The target was a YopX protein domain-containing protein from Flavobacteriaceae.

Target sequence: MKIEDLPFKLGMHFENWEFELEHEDSSETYDMFRYVKGDIKEVLDFEVADIFLYFNLDVLFQVGVYLEKGNLVFKEFQKISNGVFIRGVIEQLSGFIEITYCINGIWREL

Starting nanobody, numbered sequentially along the chain: EVQLVESGGGLVQAGGSLRLSCVASGIPSLGYLLAWYRQPPGNERDWVATILPSATSYADSVKGRFTVSRDNAKNTLYLQMNSLEPEDTATYYCWDKLHNIWGQGTLVTVSS

This is the structural model for those sequences.
């Protein structure tokens, strides 16, 4: 599936996934959850490792997707589309592909 | 005070095994993404292995020989190192991405 096909639309409320999220971290400015339903298997033809949702006052403002790279080729990218900042990188510190999308101008490197 | 402390390093012959531990203190739990790095003498720090809640990943040089795991109840990250080679000689570090903290390192020396 493409990134735009993901069900996690920025601006949606936490209640949309109330039973499908596991808490990972909180601060004064965000609550971070892991999506645990397991129904999303592939993104951009890469196997999903984990998906994280970031909320501010129960409003989704950022999504992080970790993908298994294995021996596959991945071309890093960064773009803005319809007010959404989207980045795909090979995270050398983790060895995974990391896809992040957020409202443009609001990006938390957590 | 928040700390990560590595242990389990030492001197071992080629072909041997070691198990490294990384224990967190001063925080209620380790973060969601934990990694092992190593720094060979006179060289840069290299990525070794990463663990996420649902996945692990390894550098090609250690795949099949090293296994990363964690025990959340003990706030501990592990690295099982088998079939050790002289090229595995390094100071090994753990990293917690969420808290952005590193351990001080544990030295592993593999003799031929």
């Amino acid at each position: 599936m493409k990134i735009e096909d993901l069900p996690f639309k920025l601006g949606m409320h936490f209640e949309n996934w109330e039973f499908e999220l596991e808490h990972e971290d909180s601060s004064e400015t965000y609550d971070m959850f892991r999506y645990v339903k397991g129904d999303i298997k592939e993104v951009l033809d890469f196997e999903v490792a984990d998906i994280f949702l970031y909320f501010n006052l129960d409003v989704l403002f950022q999504v992080g997707v970790y993908l298994e790279k294995g021996n596959l080729v991945f071309k890093e990218f960064q773009k803005i589309s319809n007010g959404v900042f989207i980045r795909g990188v090979i995270e050398q510190l983790s060895g995974f592909i990391e896809i992040t999308y957020c409202i443009n101008g609001i990006w938390r490197e957590l | 005070e928040v700390q990560l402390v590595e242990s389990g390093g030492g001197l071992v012959q080629a072909g041997g095994s070691l198990r490294l531990s990384c224990v967190a203190s001063g925080i209620p739990s380790l973060g969601y993404l934990l990694a092992w790095y190593r720094q060979p003498p006179g060289n840069e720090r290299d990525w070794v292995a990463t663990i996420l809640p649902s996945a692990t990943s390894y550098a090609d040089s250690v795949k099949g020989r090293f296994t990363v795991s964690r025990d959340n109840a003990k706030n501990t990250l592990y690295l099982q190192m088998n079939s050790l080679e002289p090229e595995d000689t390094a100071t090994y570090y753990c990293w917690d991405k969420l808290h952005n903290i590193w351990g001080q390192g544990t030295l592993v020396t593999v003799s031929s």

All structures and changes in binding described here were computed, and none was checked by experiment.

## Variant 1: Y32K/S57Y

By the model, Y32K/S57Y made the starting nanobody far less likely to bind. Binder Y32 had rested against target M32, F52 and Y66 and hydrogen-bonded to the backbone of L110, while binder S57 touched target F96. The variant had no reliable structure, but lysine may have suited that hydrophobic patch poorly.

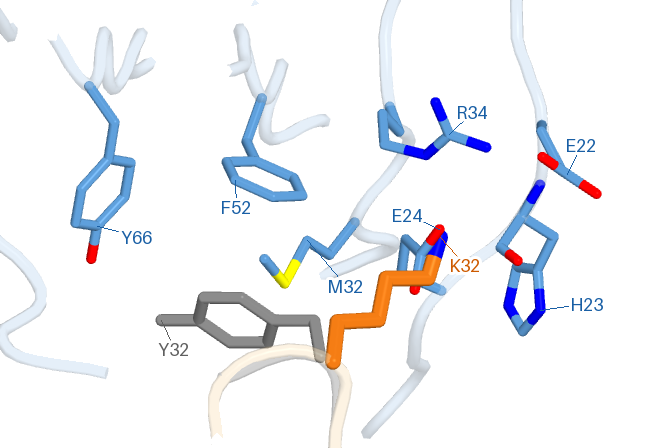
Y32K overlaid on the earlier pose near target M32, F52 and Y66, with the old side chain gray, the new one orange and the target blue. The close-ups each come from a single predicted structure, whose polar contacts are dashed; the text goes by what most predictions agree on, which may be fewer bonds.

## Variant 2: Y32F/T56N

Y32F/T56N was expected to hurt. Phenylalanine kept the tyrosine's packing but lost the hydrogen bond to target L110, and binder K97 switched its own bond from target Y66 to the L110 backbone. Binder position 56 only grazed the target either way, so the missing hydroxyl was a plausible, unproven cause.

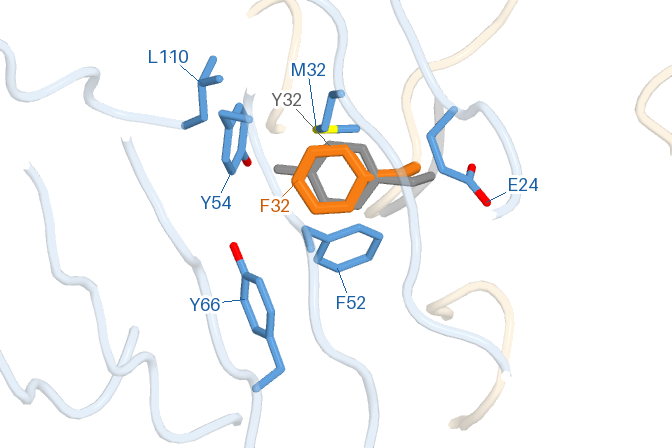
Y32F beside target M32, F52, Y66 and L110.

## Variant 3: Y32R/L52K

With Y32R/L52K, predicted binding became much less likely. Binder L52 had sat among target F52, Y66 and F96, sharing an aromatic surface with binder Y32. No dependable pose emerged, perhaps because burying two charges there would be costly.

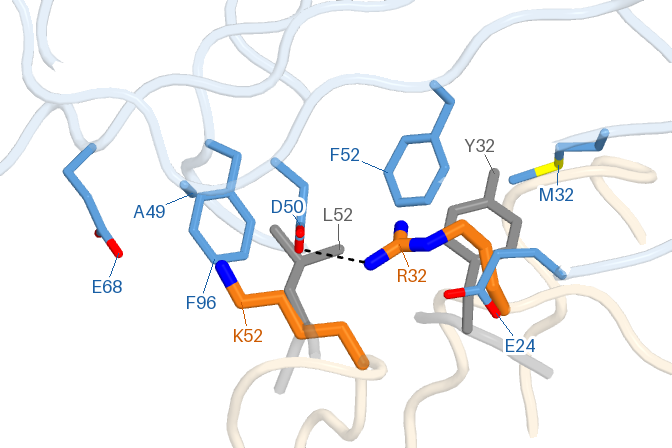
Y32R/L52K with target M32, F52 and F96.

## Variant 4: L52Y/S57R

The model expected L52Y/S57R to hurt badly and could not place the nanobody with confidence. Both original residues had leaned on target F96, and two larger side chains may have crowded it.

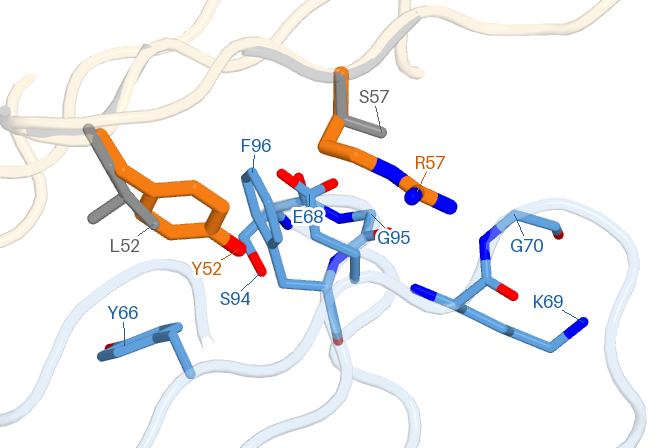
L52Y/S57R overlaid on the earlier pose near target Y66 and F96.

## Variant 5: Y32F/S54R

Y32F/S54R was far less likely to bind, by the model, and its pose was uncertain. Binder S54 had hydrogen-bonded to target D50 through both backbone and side chain. Y32F had cost less when paired with T56N, which cast suspicion on the arginine.

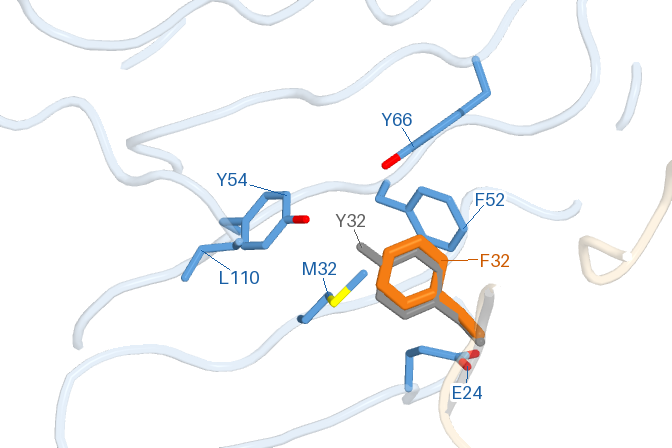
Y32F among target M32, F52 and Y66.

## Variant 6: W95M/K97Y

W95M/K97Y was expected to do considerable harm. Binder W95 had covered target L93, while binder K97 made a hydrogen bond to target Y66 and a salt bridge to E98. Without a trustworthy structure or separate tests, neither mutation could take the blame alone.

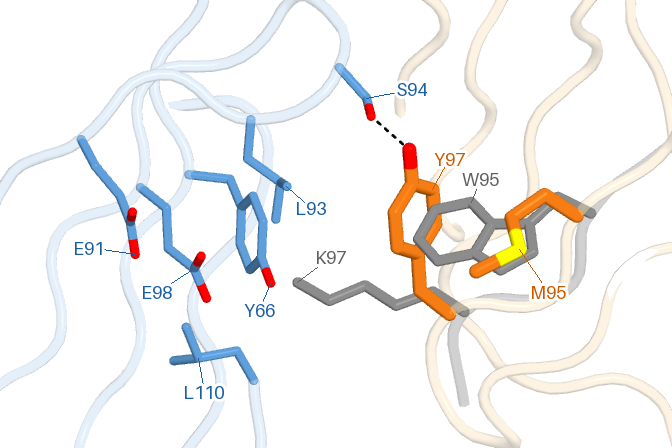
W95M/K97Y near target Y66, L93 and E98.

## Variant 7: Y32L/L98I

Y32L/L98I sharply lowered the modelled chance of binding, leaving no credible pose. Leucine lacked the ring and hydroxyl of binder Y32, and isoleucine reshaped a side chain that had touched target D25. Either could have disturbed the fit.

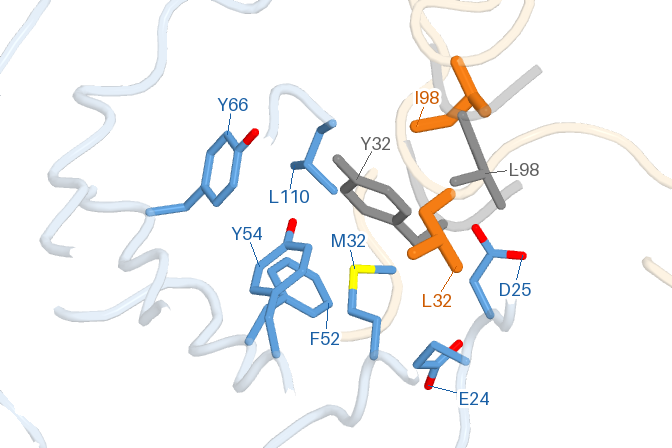
Y32L/L98I with target D25, M32, F52 and Y66.

## Variant 8: A35D/S57Y

A35D/S57Y was predicted to hurt greatly. Binder A35 had only brushed target L93, and binder S57 had met target F96. The complex was unresolved, though a charge near leucine or extra bulk near phenylalanine might have been responsible.

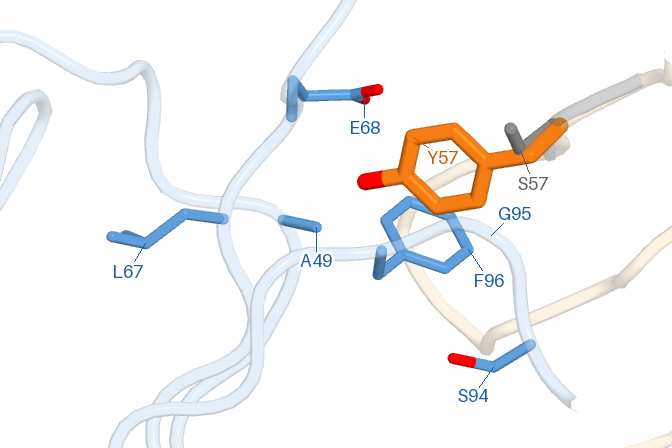
S57Y overlaid on the earlier pose near target G95 and F96.

## Variant 9: L33V/A55G

By the model, L33V/A55G left binding much less likely and the geometry unclear. Binder L33 had contacted target Y66 and S94, and binder A55 target A49 and F96. Shortening both probably sacrificed packing, and glycine may have loosened its loop.

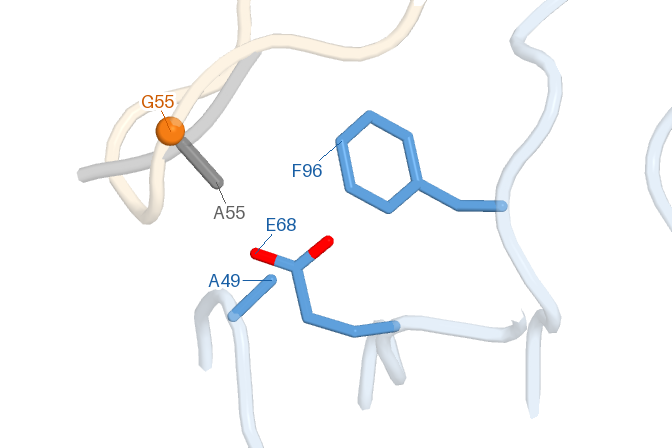
A55G overlaid on the earlier pose near target A49, E68 and F96.

## Variant 10: P53R/L98S

P53R/L98S was expected to hurt severely, so the starting nanobody remained the best design so far. Binder P53 had lain against target R34 and D50, and binder L98 against target D25. No firm pose was found, but arginine could have repelled R34 while giving up proline's rigidity.

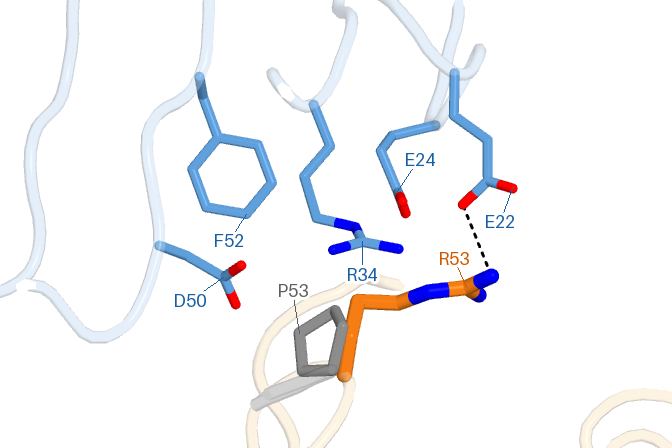
P53R beside target E24, R34 and D50.

## Variant 11: Y32P/H99R

Y32P/H99R was more likely to bind, by the model, and became the best design so far, with both mutations carried forward. Binder P32 kept target M32 but exchanged F52, Y66 and the L110 bond for contact with E24 and D25. Where binder H99 had lacked a steady partner, R99 formed a salt bridge with target D25.

Elsewhere, binder L33, W47 and P53 gained contact with target F52, L93 and E24, respectively. Binder L33 left target S94, and binder Y37 and T50 each lost a hydrogen bond to the target backbone. The new charge pair and packing may have outweighed these losses, although neither mutation was tested alone.

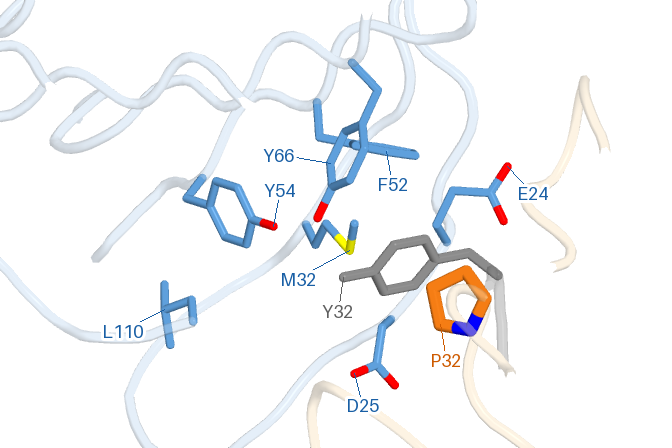
Y32P with target E24, D25 and M32.

## Variant 12: S54R/R99K

Adding S54R/R99K to the new design was expected to hurt substantially. Binder K99 preserved the salt bridge to target D25. Binder R54 kept its backbone bond to target D50 and replaced serine's side-chain bond with a salt bridge, but it also approached the positive target R34. That repulsion may have mattered more, consistent with variant 5.

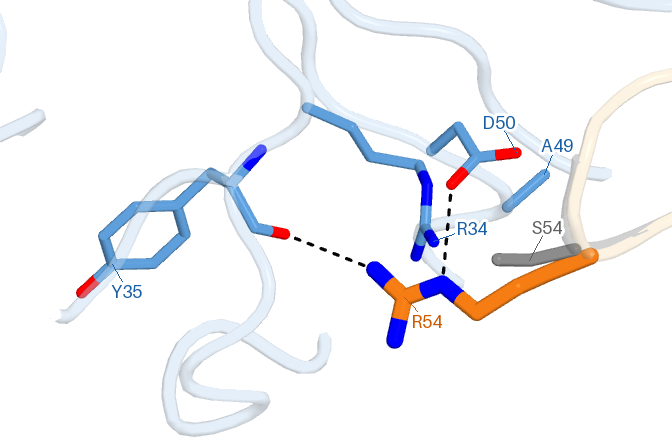
S54R near target R34 and D50.

## Variant 13: P53K/L98G

P53K/L98G made predicted binding far less likely and yielded no convincing complex. Binder P53 had fitted against target E24, R34 and F52, and binder L98 against target D25 and M32. As in variant 10, a positive charge near R34 and a lost leucine were both suspects.

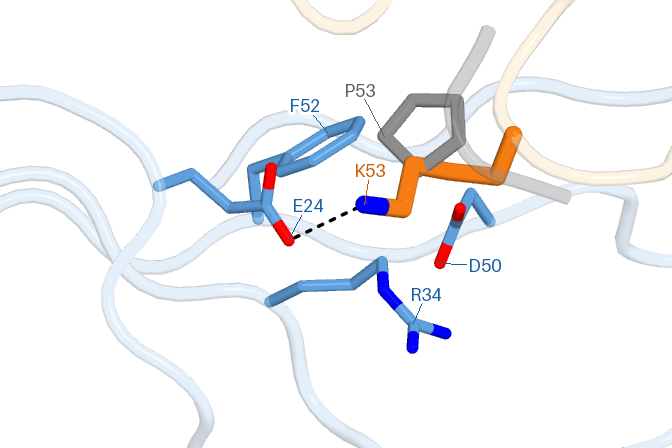
P53K among target E24, R34, D50 and F52.

## Variant 14: A55V/K97H

The model expected A55V/K97H to hurt a great deal. Binder A55 had touched target F96, and binder K97 had bonded to target Y66 and paired with E91 and E98. The pose was unreliable, but valine may have been too bulky, or histidine too short and weakly charged.

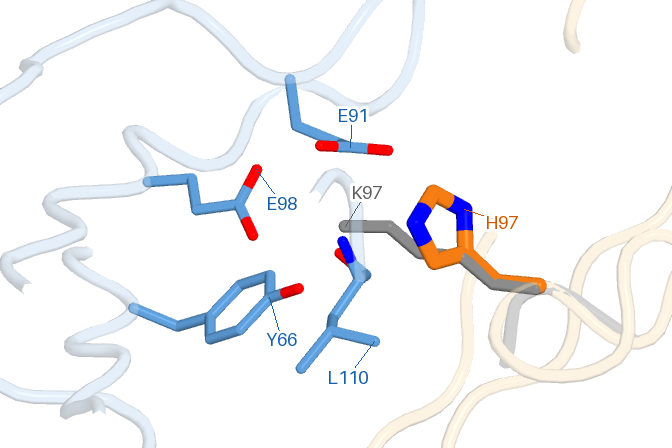
K97H overlaid on the earlier pose near target Y66, E91 and E98.

## Variant 15: L52A/S57N

L52A/S57N was much less likely to bind, by the model, which settled on no clear pose. Alanine probably gave up binder L52's packing against target Y66 and F96. Asparagine may also have disrupted binder S57's contact with target F96 and its bond to the S94 backbone.

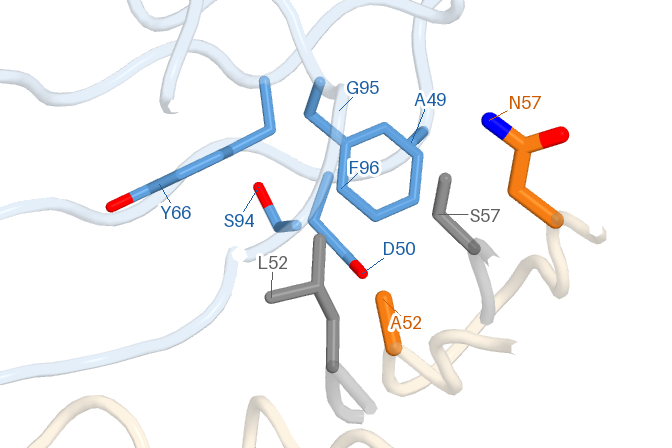
L52A/S57N beside target Y66, S94 and F96.

## Variant 16: L33F/L52I

L33F/L52I was expected to hurt. Binder F33 added target Y66 to its contacts with M32 and F52, and binder I52 retained target Y66 and F96. However, binder T50 lost target F96 and binder L98 lost target M32, suggesting that the new shapes fitted at their neighbors' expense.

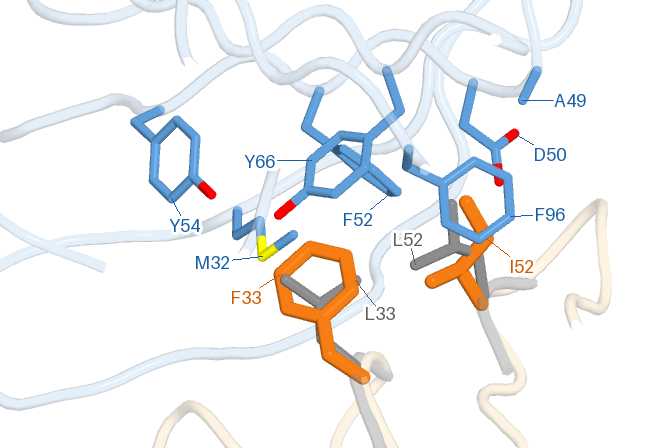
L33F/L52I with target M32, F52, Y66 and F96.

## Variant 17: S54T/K97Y

S54T/K97Y was expected to help relative to the Y32P/H99R design, and both mutations were kept. Binder T54 preserved both hydrogen bonds to target D50, added one to the A49 backbone and packed against R34 and D50. Threonine offered serine's hydroxyl plus a methyl group, without arginine's charge.

Binder Y97 gave up lysine's salt bridges and its bond to target Y66, instead lying against target Q92, L93 and E98 and hydrogen-bonding to E98. Binder L33 and T50 also reached target L93, and binder Y37 bonded to target S94, while binder W47 lost target L93 and binder L98 lost target D25. K97Y had fared poorly alongside W95M in the starting design, so its effect may have depended on its surroundings.

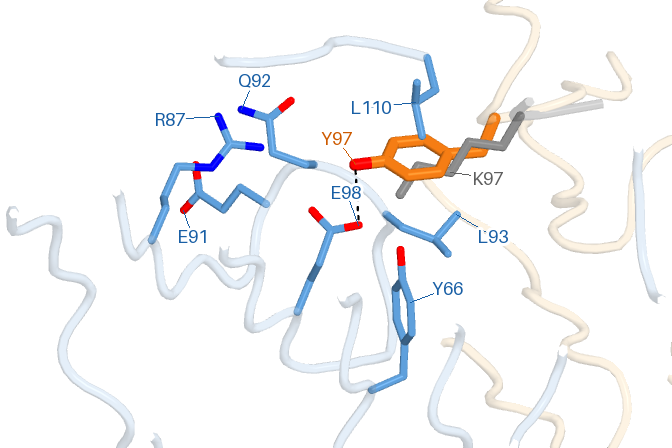
K97Y near target Q92, L93 and E98.

## What the predictions favored

The best design overall carried Y32P/S54T/K97Y/H99R and was far more likely to bind than the start, by the model, with a confidently predicted interface.

Final sequence: EVQLVESGGGLVQAGGSLRLSCVASGIPSLGPLLAWYRQPPGNERDWVATILPTATSYADSVKGRFTVSRDNAKNTLYLQMNSLEPEDTATYYCWDYLRNIWGQGTLVTVSS

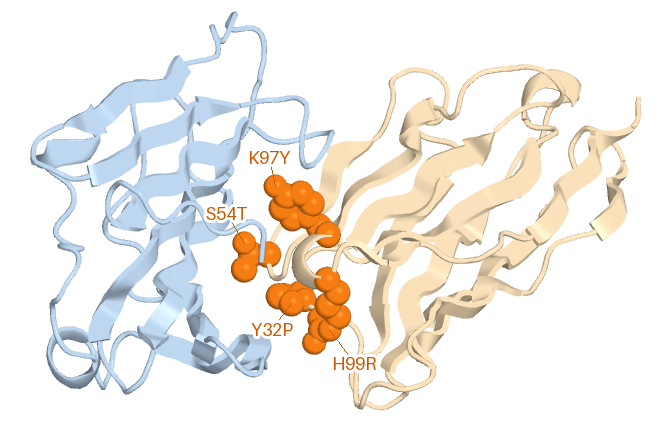
The final complex, with the target pale blue, the binder pale orange and the mutated side chains as orange spheres.

The predictions favored closely fitting cover for target F52, Y66, L93 and F96, supplied by binder leucines 33 and 52 and the small T50, A55 and S57. Binder Y37, W47 and Y97 held the target's Q92 to G95 loop, with Y97 also offering a hydrogen bond to target E98.

Around that core, they favored a small hydroxyl side chain at binder 54 for target D50, arginine at binder 99 for target D25, prolines at binder 32 and 53 against target E24, and leucine at binder 98 against target M32.

They disfavored charges on the aromatic patch, positive side chains near target R34, extra bulk around target F96 and trimming of the binder's interface leucines. Because every variant changed two residues, these preferences were inferences from pairs.